# Side-chain preferences of a nanobody against a DUF4065 domain-containing protein

The target was a DUF4065 domain-containing protein from the TACK group of archaea, and the surface covered by the binder combined a loop rich in aromatic and aliphatic residues with helical patches that mixed hydrophobic and charged side chains. The binder was a nanobody (VHH). All structures and effects on binding described here were computed, and none was measured.

Target sequence: MLSSTLNPVRRAEILSSFVKFLSEAGFRFDLEDFDSRLKLQKYVFLARKFGLDLGYKFSMYIRGPYSPDLAQDYYNLPERGADILDSFDRKGFLELVRGKDGAWLEVAATILMIYEDTSDLSWAIERTSELKPWISKERIEEIVRDLDNAGLI

Starting nanobody sequence: QVQLVETGGGLVQPGGSLRLSCTASGYTSDAVMLNWVRQAPGKGLEWLSGIEVGLGVTYYVDSVKGRFTISRDNAKNTLYLQMNSLQPDDTAVYFCARLDRLRTEGEIRLYWGQGTQVTVSS

The two are predicted to dock like this:
Amino acid sequence: MLSSTLNPVRRAEILSSFVKFLSEAGFRFDLEDFDSRLKLQKYVFLARKFGLDLGYKFSMYIRGPYSPDLAQDYYNLPERGADILDSFDRKGFLELVRGKDGAWLEVAATILMIYEDTSDLSWAIERTSELKPWISKERIEEIVRDLDNAGLI
Amino acid sequence: QVQLVETGGGLVQPGGSLRLSCTASGYTSDAVMLNWVRQAPGKGLEWLSGIEVGLGVTYYVDSVKGRFTISRDNAKNTLYLQMNSLQPDDTAVYFCARLDRLRTEGEIRLYWGQGTQVTVSS
Repeated sequence: MLSSTLNPVRRAEILSSFVKFLSEAGFRFDLEDFDSRLKLQKYVFLARKFGLDLGYKFSMYIRGPYSPDLAQDYYNLPERGADILDSFDRKGFLELVRGKDGAWLEVAATILMIYEDTSDLSWAIERTSELKPWISKERIEEIVRDLDNAGLI
Repeated sequence: QVQLVETGGGLVQPGGSLRLSCTASGYTSDAVMLNWVRQAPGKGLEWLSGIEVGLGVTYYVDSVKGRFTISRDNAKNTLYLQMNSLQPDDTAVYFCARLDRLRTEGEIRLYWGQGTQVTVSS
């Protein structure tokens, strides 16, 4: 079954389990906290690279990739979860995001979205620097190294 | 050329209100999101609020939610930020920012205004 064919109820149930997974790993989702909502957007975006693709469509916003459908779902999370897909590499995902802050997540997701669209890493770096003038080029290059070490670029 | 010009800044006492405006000129058909961002003295940029072109969905950081309201007037190509209950910590240069997605390649472009100063002081 392709991720684009998940029904909305099943998708939201899997999302609920993913949110619980993030809490068990030390990432606590708080619906009332904008930073928490921002991080969840990026976690779901990044999880696609580790075998958990729920089919949310992301567009580039000023704070990086964002999906309104994902926001709709986390405002209405079901109490019951569903099993996260066996294809999800939980260990690899946590090794990448452990200890990373919101700025790291925002920049990493931005680089990856541009790279996925263009297959051009130098272009992704340059565009990310232009889109995020508050982030130094050195910081961007550190994040690129993290993504490269994880095999994502 | 796309140009964004902010107006409406000024000096206001704590608890006061200001309405910022951002008028766009040039091509607007590629715009996908309109945003307000601020930079306090000696600090980095802080995104505050955005509104999607098309569906008009609005977004706010928690620190301004309930106090600030983003809106737009398509006929005037103008974005607004109504700021109420202003406090000294809201002192900053306020920028509007427009995110475009170009139709031919899907390239993302971010345009900035020059900024308008808001000072909240007794």

Residues were numbered sequentially along each chain, without an antibody numbering scheme. In the starting model, the binder's M33, N35, E52 and L99 gathered around Y61 and I62 of the target loop. Framework residues W47, V61 and D62 met the region around target F34, while residues 107 to 110 of CDR3 ran beside the target helix bearing W123, R127 and L131. Each variant was made from, and compared with, the best design up to that point, called the parent sequence.

## The target loop and its borders

The first variant combined N35F, L99I and I108D. In the parent sequence, N35 lay against target I62 and L99 against target Y61, while I108 touched target M60 and L131 and made a backbone hydrogen bond with R127. This variant was predicted to be a weaker binder of the target and was set aside. It could not be placed reliably, so its contacts were unknown. A carboxylate in nonpolar surroundings and a bulky ring beside I62 were both plausible liabilities, but their effects could not be separated.

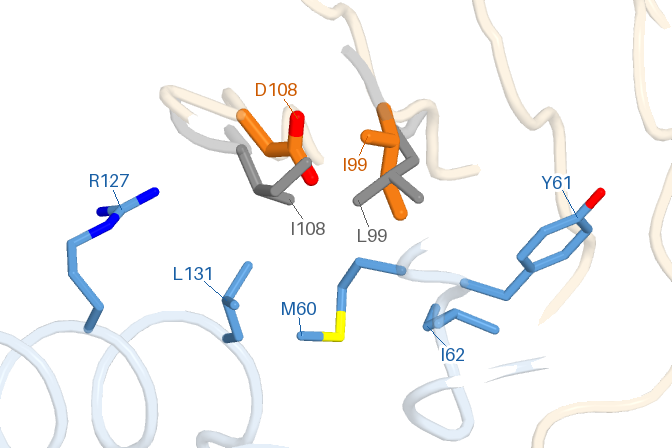
I108D and L99I are laid onto the parent pose near target M60, Y61 and L131, with old side chains in gray, new ones in orange and target residues in blue. Here and below, any dashes link polar atoms that lie close in one sampled model; the description keeps to bonds found in a majority of the models.

The next variant carried A31G, V57T and L99Q. Neither A31 nor V57 had a persistent contact with the target, whereas L99 rested on target Y61. With these mutations swapped in, the nanobody ended up a weaker binder in the prediction, and no dependable binding geometry emerged. A polar amide may have been a poor substitute for leucine against the aromatic ring, although the other mutations could also have altered their loops.

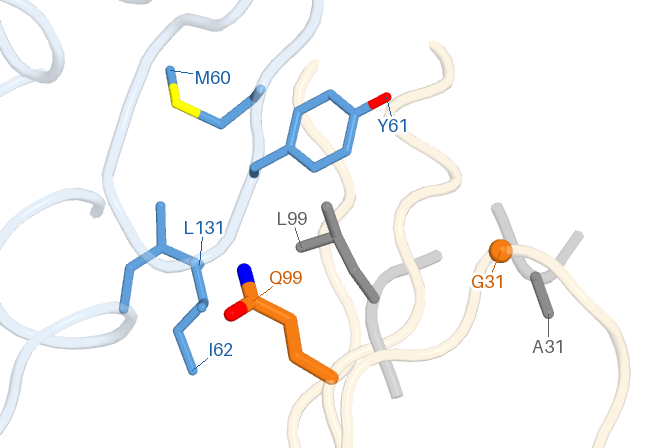
L99Q and A31G are shown with target M60, Y61, I62 and L131.

M33W replaced a CDR1 methionine that also leaned on target Y61. With this mutation, the modelled hold of the binder on the target loosened. The position of the tryptophan remained uncertain, but a rigid indole probably fitted less easily than a flexible methionine where several binder side chains converged on the same tyrosine.

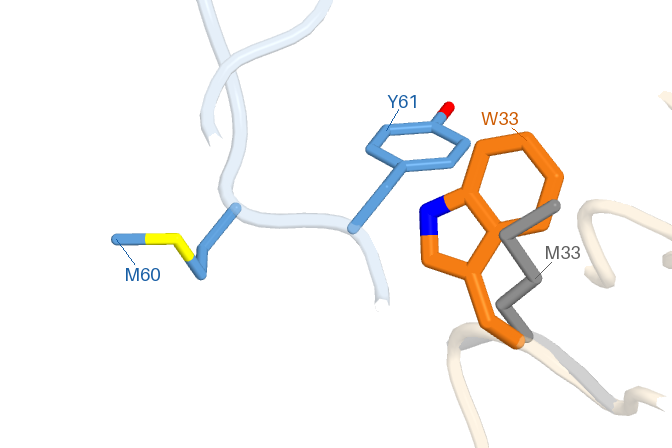
M33W is laid onto the parent pose beside target M60 and Y61.

In CDR2, Y59I replaced a tyrosine that lay against target Y66. Relative to the parent sequence, the variant was predicted to bind better, and Y59I was carried forward. The isoleucine contacted target F34 instead. A compact, branched side chain seemed to suit this phenylalanine, extending the hydrophobic patch that the binder's W47 and V61 had formed around it from the start.

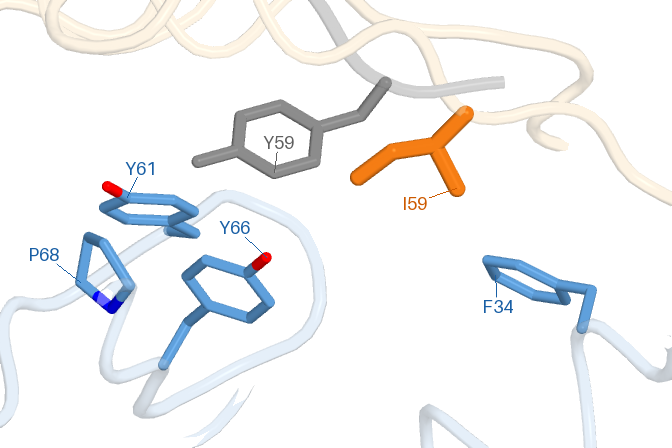
Y59I is shown among target F34, Y61, Y66 and P68.

I108D was then made alone, at a CDR3 position that touched target M60 in the new parent sequence. The variant was computed to be a weaker binder of the target, with no well-defined complex. Aspartate is short, charged and costly to remove from water, so it was probably a poor partner for methionine. The result suggested that I108D had also contributed to the decline of the first variant.

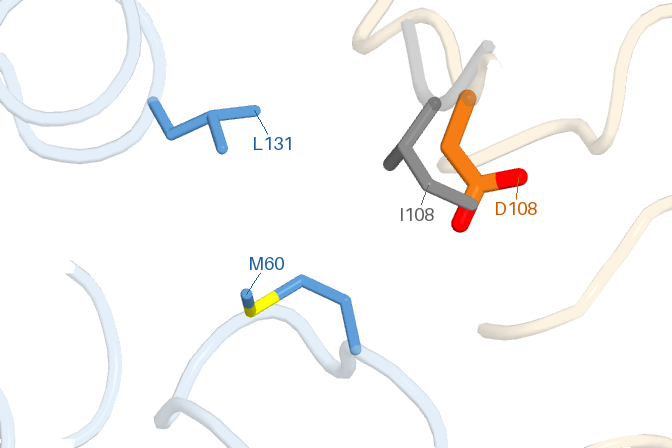
I108D is laid onto the parent pose next to target M60 and L131.

N35Y substituted a large aromatic residue for the small asparagine adjoining target I62. Once tyrosine was swapped in, the nanobody ended up a far weaker predicted binder. Its contacts could not be established, but crowding was a reasonable explanation, since the binder's W47 and L110 also bordered I62 in the starting model and may have left little space for a ring.

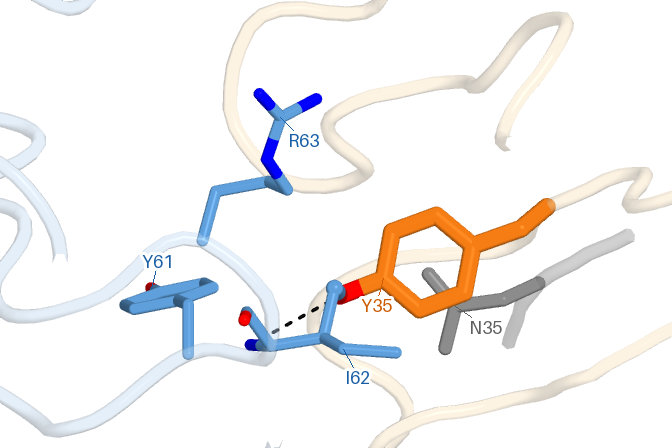
N35Y is shown with target Y61, I62 and R63.

## The flanks at target R127 and P68

R109P changed a CDR3 arginine that sat near the similarly charged target R127. With proline there, the computed hold on the target loosened greatly, and the binder had no trustworthy placement. Any relief from charge repulsion was apparently outweighed. Proline restricts the backbone and lacks an amide hydrogen, so it may have distorted the segment that presented the binder's I108 and L110 to the target.

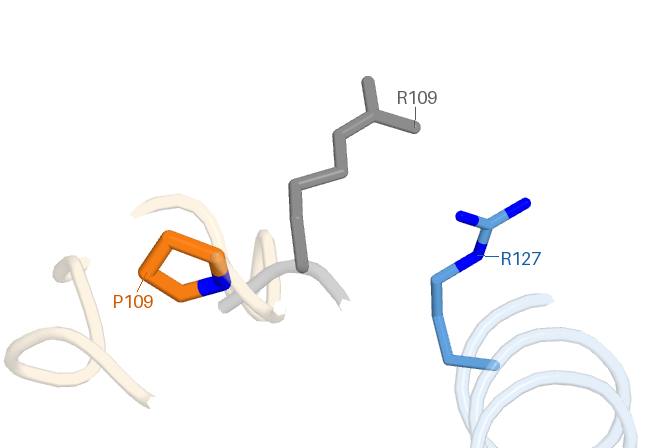
R109P is shown beside target R127.

The CDR2 mutations E52D, L55F and V57I were introduced together. E52 had rested against target Y61 and formed a hydrogen bond with it, L55 had contacted target P68, and V57 had only grazed target Y66. Relative to the parent sequence, this variant was predicted to bind far better, and all three mutations were retained.

D52 preserved both interactions with Y61, F55 stayed on P68, and I57 now reached P68 as well. Elsewhere, the binder's D62 regained the salt bridge to target R37 seen in the starting model. The shorter acid may have held its hydrogen bond with less loss of flexibility, while the larger hydrophobic residues may have covered the proline ring more fully. No single mutation could be credited.

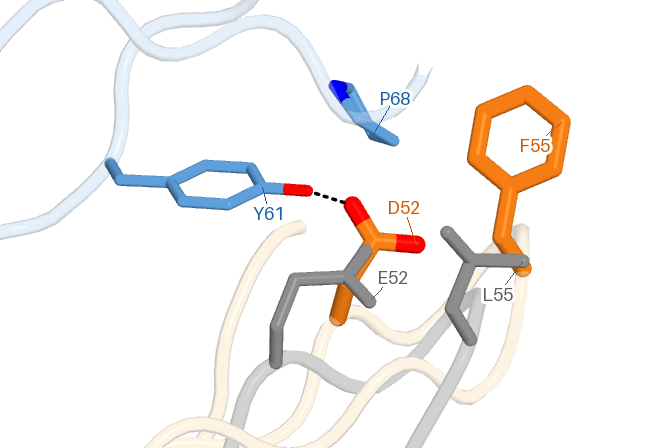
E52D and L55F are shown with target Y61 and P68.

## Hydrophobic contacts around target I62 and F34

I108F, R109T and L110Y altered consecutive CDR3 residues. I108 had touched target M60, R109 had lain near target R127, and L110 had bridged target I62 and L131. The resulting variant was predicted to be a much weaker binder of the target, and its arrangement was unresolved. Tyrosine may have been too large for the space between the target's loop and helix, or threonine may have changed the shape of CDR3, but the combination did not identify a cause.

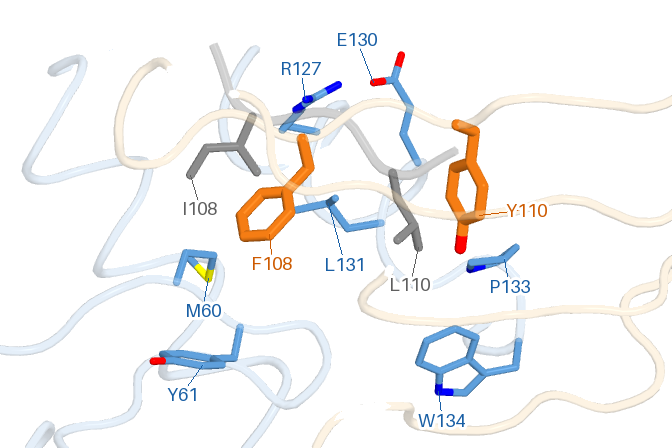
L110Y and I108F are shown near target M60, Y61, R127, L131 and W134.

N35Y was examined again with the altered CDR2 in place, where N35 still contacted target I62. With the tyrosine swapped in, the nanobody once more ended up a far weaker binder by computation, without a credible pose. The same result in both backgrounds pointed to a local limit on size at position 35.

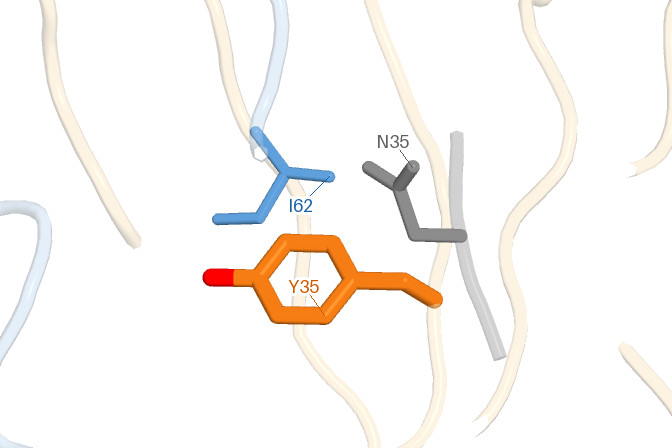
N35Y is shown against target I62.

Another variant joined the reversion I59Y with L99Q and I108F. In the parent sequence, I59 now contacted target F34, Y61 and Y66, while L99 met target Y61 and I108 met target M60. With these mutations, the predicted hold on the target loosened sharply. No new contacts could be assigned with confidence. Positions 59 and 99 both bordered Y61, so disturbed packing around that ring was one possibility, though the share of each mutation was unknown.

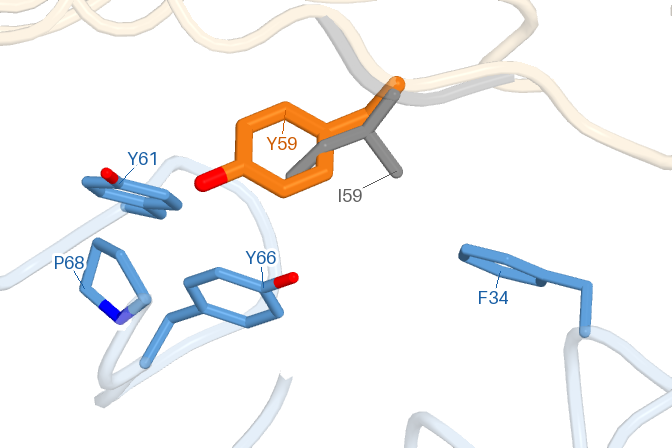
I59Y is laid onto the parent pose among target F34, Y61, Y66 and P68.

I59Y alone removed the same isoleucine from its place against target F34, Y61 and Y66. Relative to the parent sequence, the variant was expected to bind far worse. The tyrosine still touched Y61 and Y66 but no longer met F34. Both directions of this exchange thus favored isoleucine, and in both the preferred residue contacted F34, making that contact a likely reason. The reversion could also have accounted for much of the preceding loss.

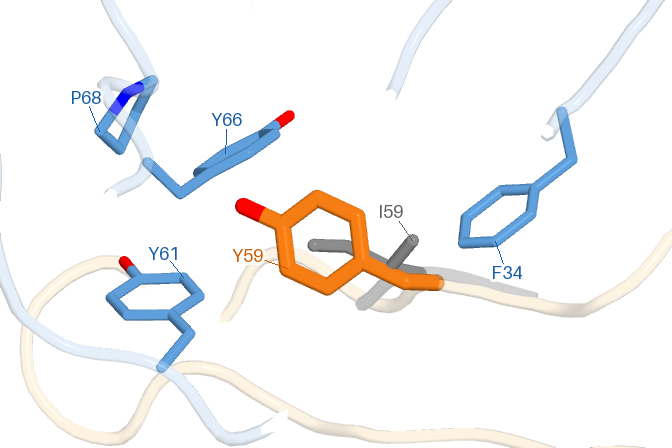
I59Y is shown with target F34, Y61, Y66 and P68.

## CDR3 and the helical face of the target

E107G removed a CDR3 glutamate that lay against target W123 and formed a salt bridge with target R127. The variant was modelled as a weaker binder of the target. Glycine made no lasting contact, and the loss of both interactions, perhaps together with greater backbone freedom, offered a likely explanation.

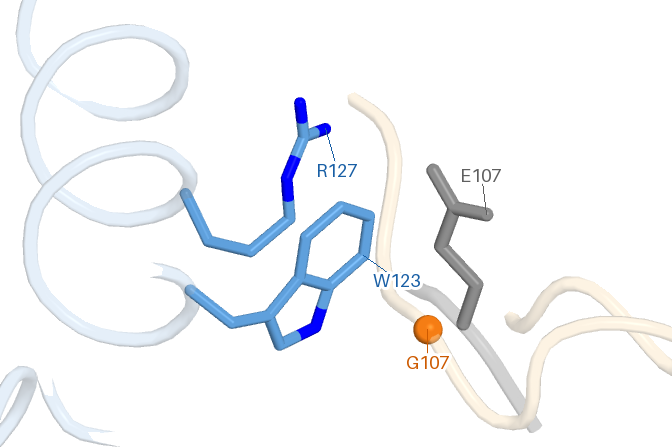
E107G is shown with target W123 and R127.

I108Y placed a tyrosine where isoleucine had touched target M60. With this swap, the nanobody ended up a stronger predicted binder, and the variant became the parent sequence. Y108 kept the M60 contact, extended to target I114 and L131, and made a backbone hydrogen bond with R127. The ring probably filled a nonpolar space between loop and helices that isoleucine occupied only partly and that aspartate had suited poorly.

Other contacts shifted as well. The binder's D62 came against target D33 and its E105 against target D117, both pairings of like charge, while E107 lost its salt bridge to R127. The added packing apparently outweighed these changes.

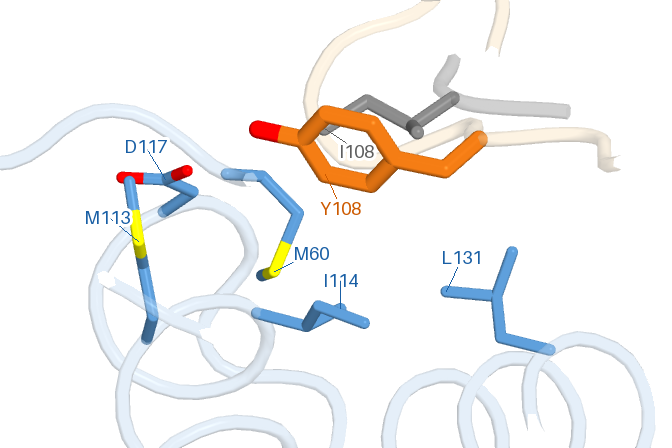
I108Y is shown among target M60, M113, I114, D117 and L131.

M33F, N35M and Y108F were then combined. M33 had contacted target Y61 and I62, N35 had adjoined I62, and Y108 had lain against target M60, I114 and L131, with its backbone hydrogen bond to R127. With these mutations, the computed hold on the target loosened markedly, and the complex was poorly defined. Larger residues at positions 33 and 35 had already been unfavorable on their own, so crowding was plausible, and the result did not establish whether the hydroxyl of Y108 mattered.

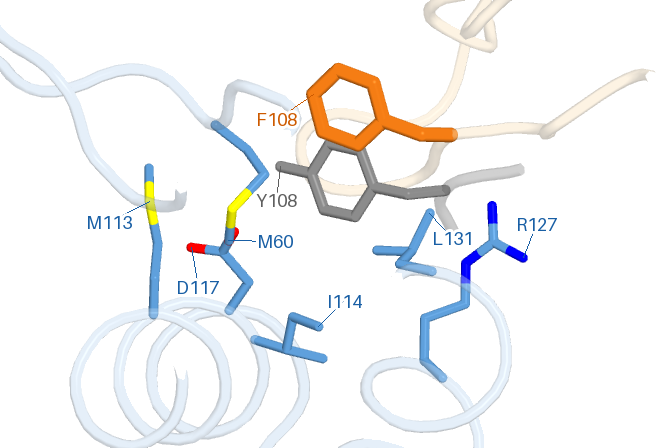
Y108F is shown near target M60, I114, R127 and L131.

L110Q replaced the leucine spanning target I62 and L131 with a polar residue of similar size. Relative to the parent sequence, the variant was predicted to bind far worse. Although no reliable geometry was obtained, an amide between these aliphatic side chains would probably have given up water without finding hydrogen-bond partners.

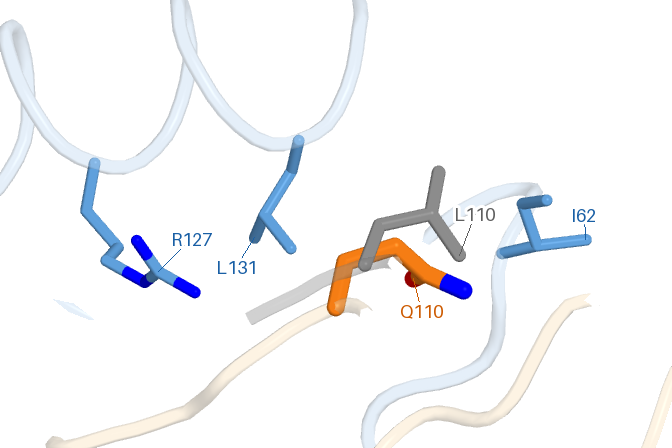
L110Q is shown with target I62, R127 and L131.

## The interface as a whole

The best design overall carried E52D, L55F, V57I, Y59I and I108Y. It was predicted to bind far better than the starting nanobody, and its interface was modelled with confidence.

Final nanobody sequence: QVQLVETGGGLVQPGGSLRLSCTASGYTSDAVMLNWVRQAPGKGLEWLSGIDVGFGITIYVDSVKGRFTISRDNAKNTLYLQMNSLQPDDTAVYFCARLDRLRTEGEYRLYWGQGTQVTVSS

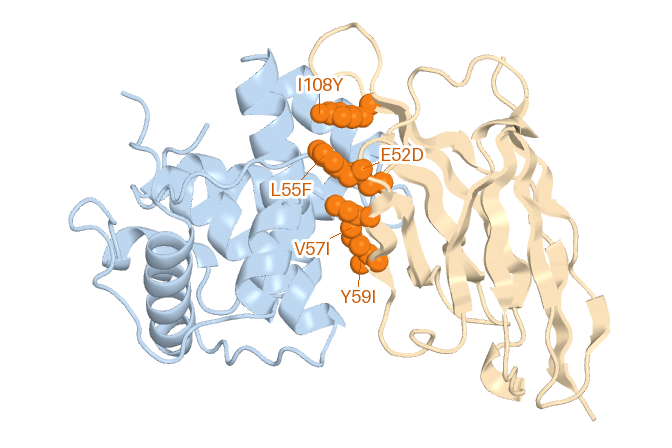
The whole final complex is shown with the target in pale blue, the binder in pale orange and the side chains that differ from the start as orange spheres.

The predictions favored a binder that enclosed target Y61 and I62 with side chains of modest size: methionine at 33, asparagine at 35 and leucine at 110, along with leucine at 99, which was changed only in combinations. In CDR2 they favored isoleucine over tyrosine at 59 and, as a group, an aspartate at 52 to hydrogen-bond with target Y61 and larger hydrophobic residues at 55 and 57 near target P68. The final model retained the I57 contact with P68, but not those of F55 with P68 or I59 with F34, so explanations resting on these remained tentative. The binder's framework residues W47, V61 and D62 around target F34, and W112 on target W134, also carried the interface but were never varied.

On the helical face, the predictions favored a tyrosine at binder position 108 reaching target M60, I114 and L131, and a glutamate at 107 against target W123. They argued against bulky rings at 33 or 35, glycine at 107, aspartate at 108, proline at 109 and a polar side chain at 110.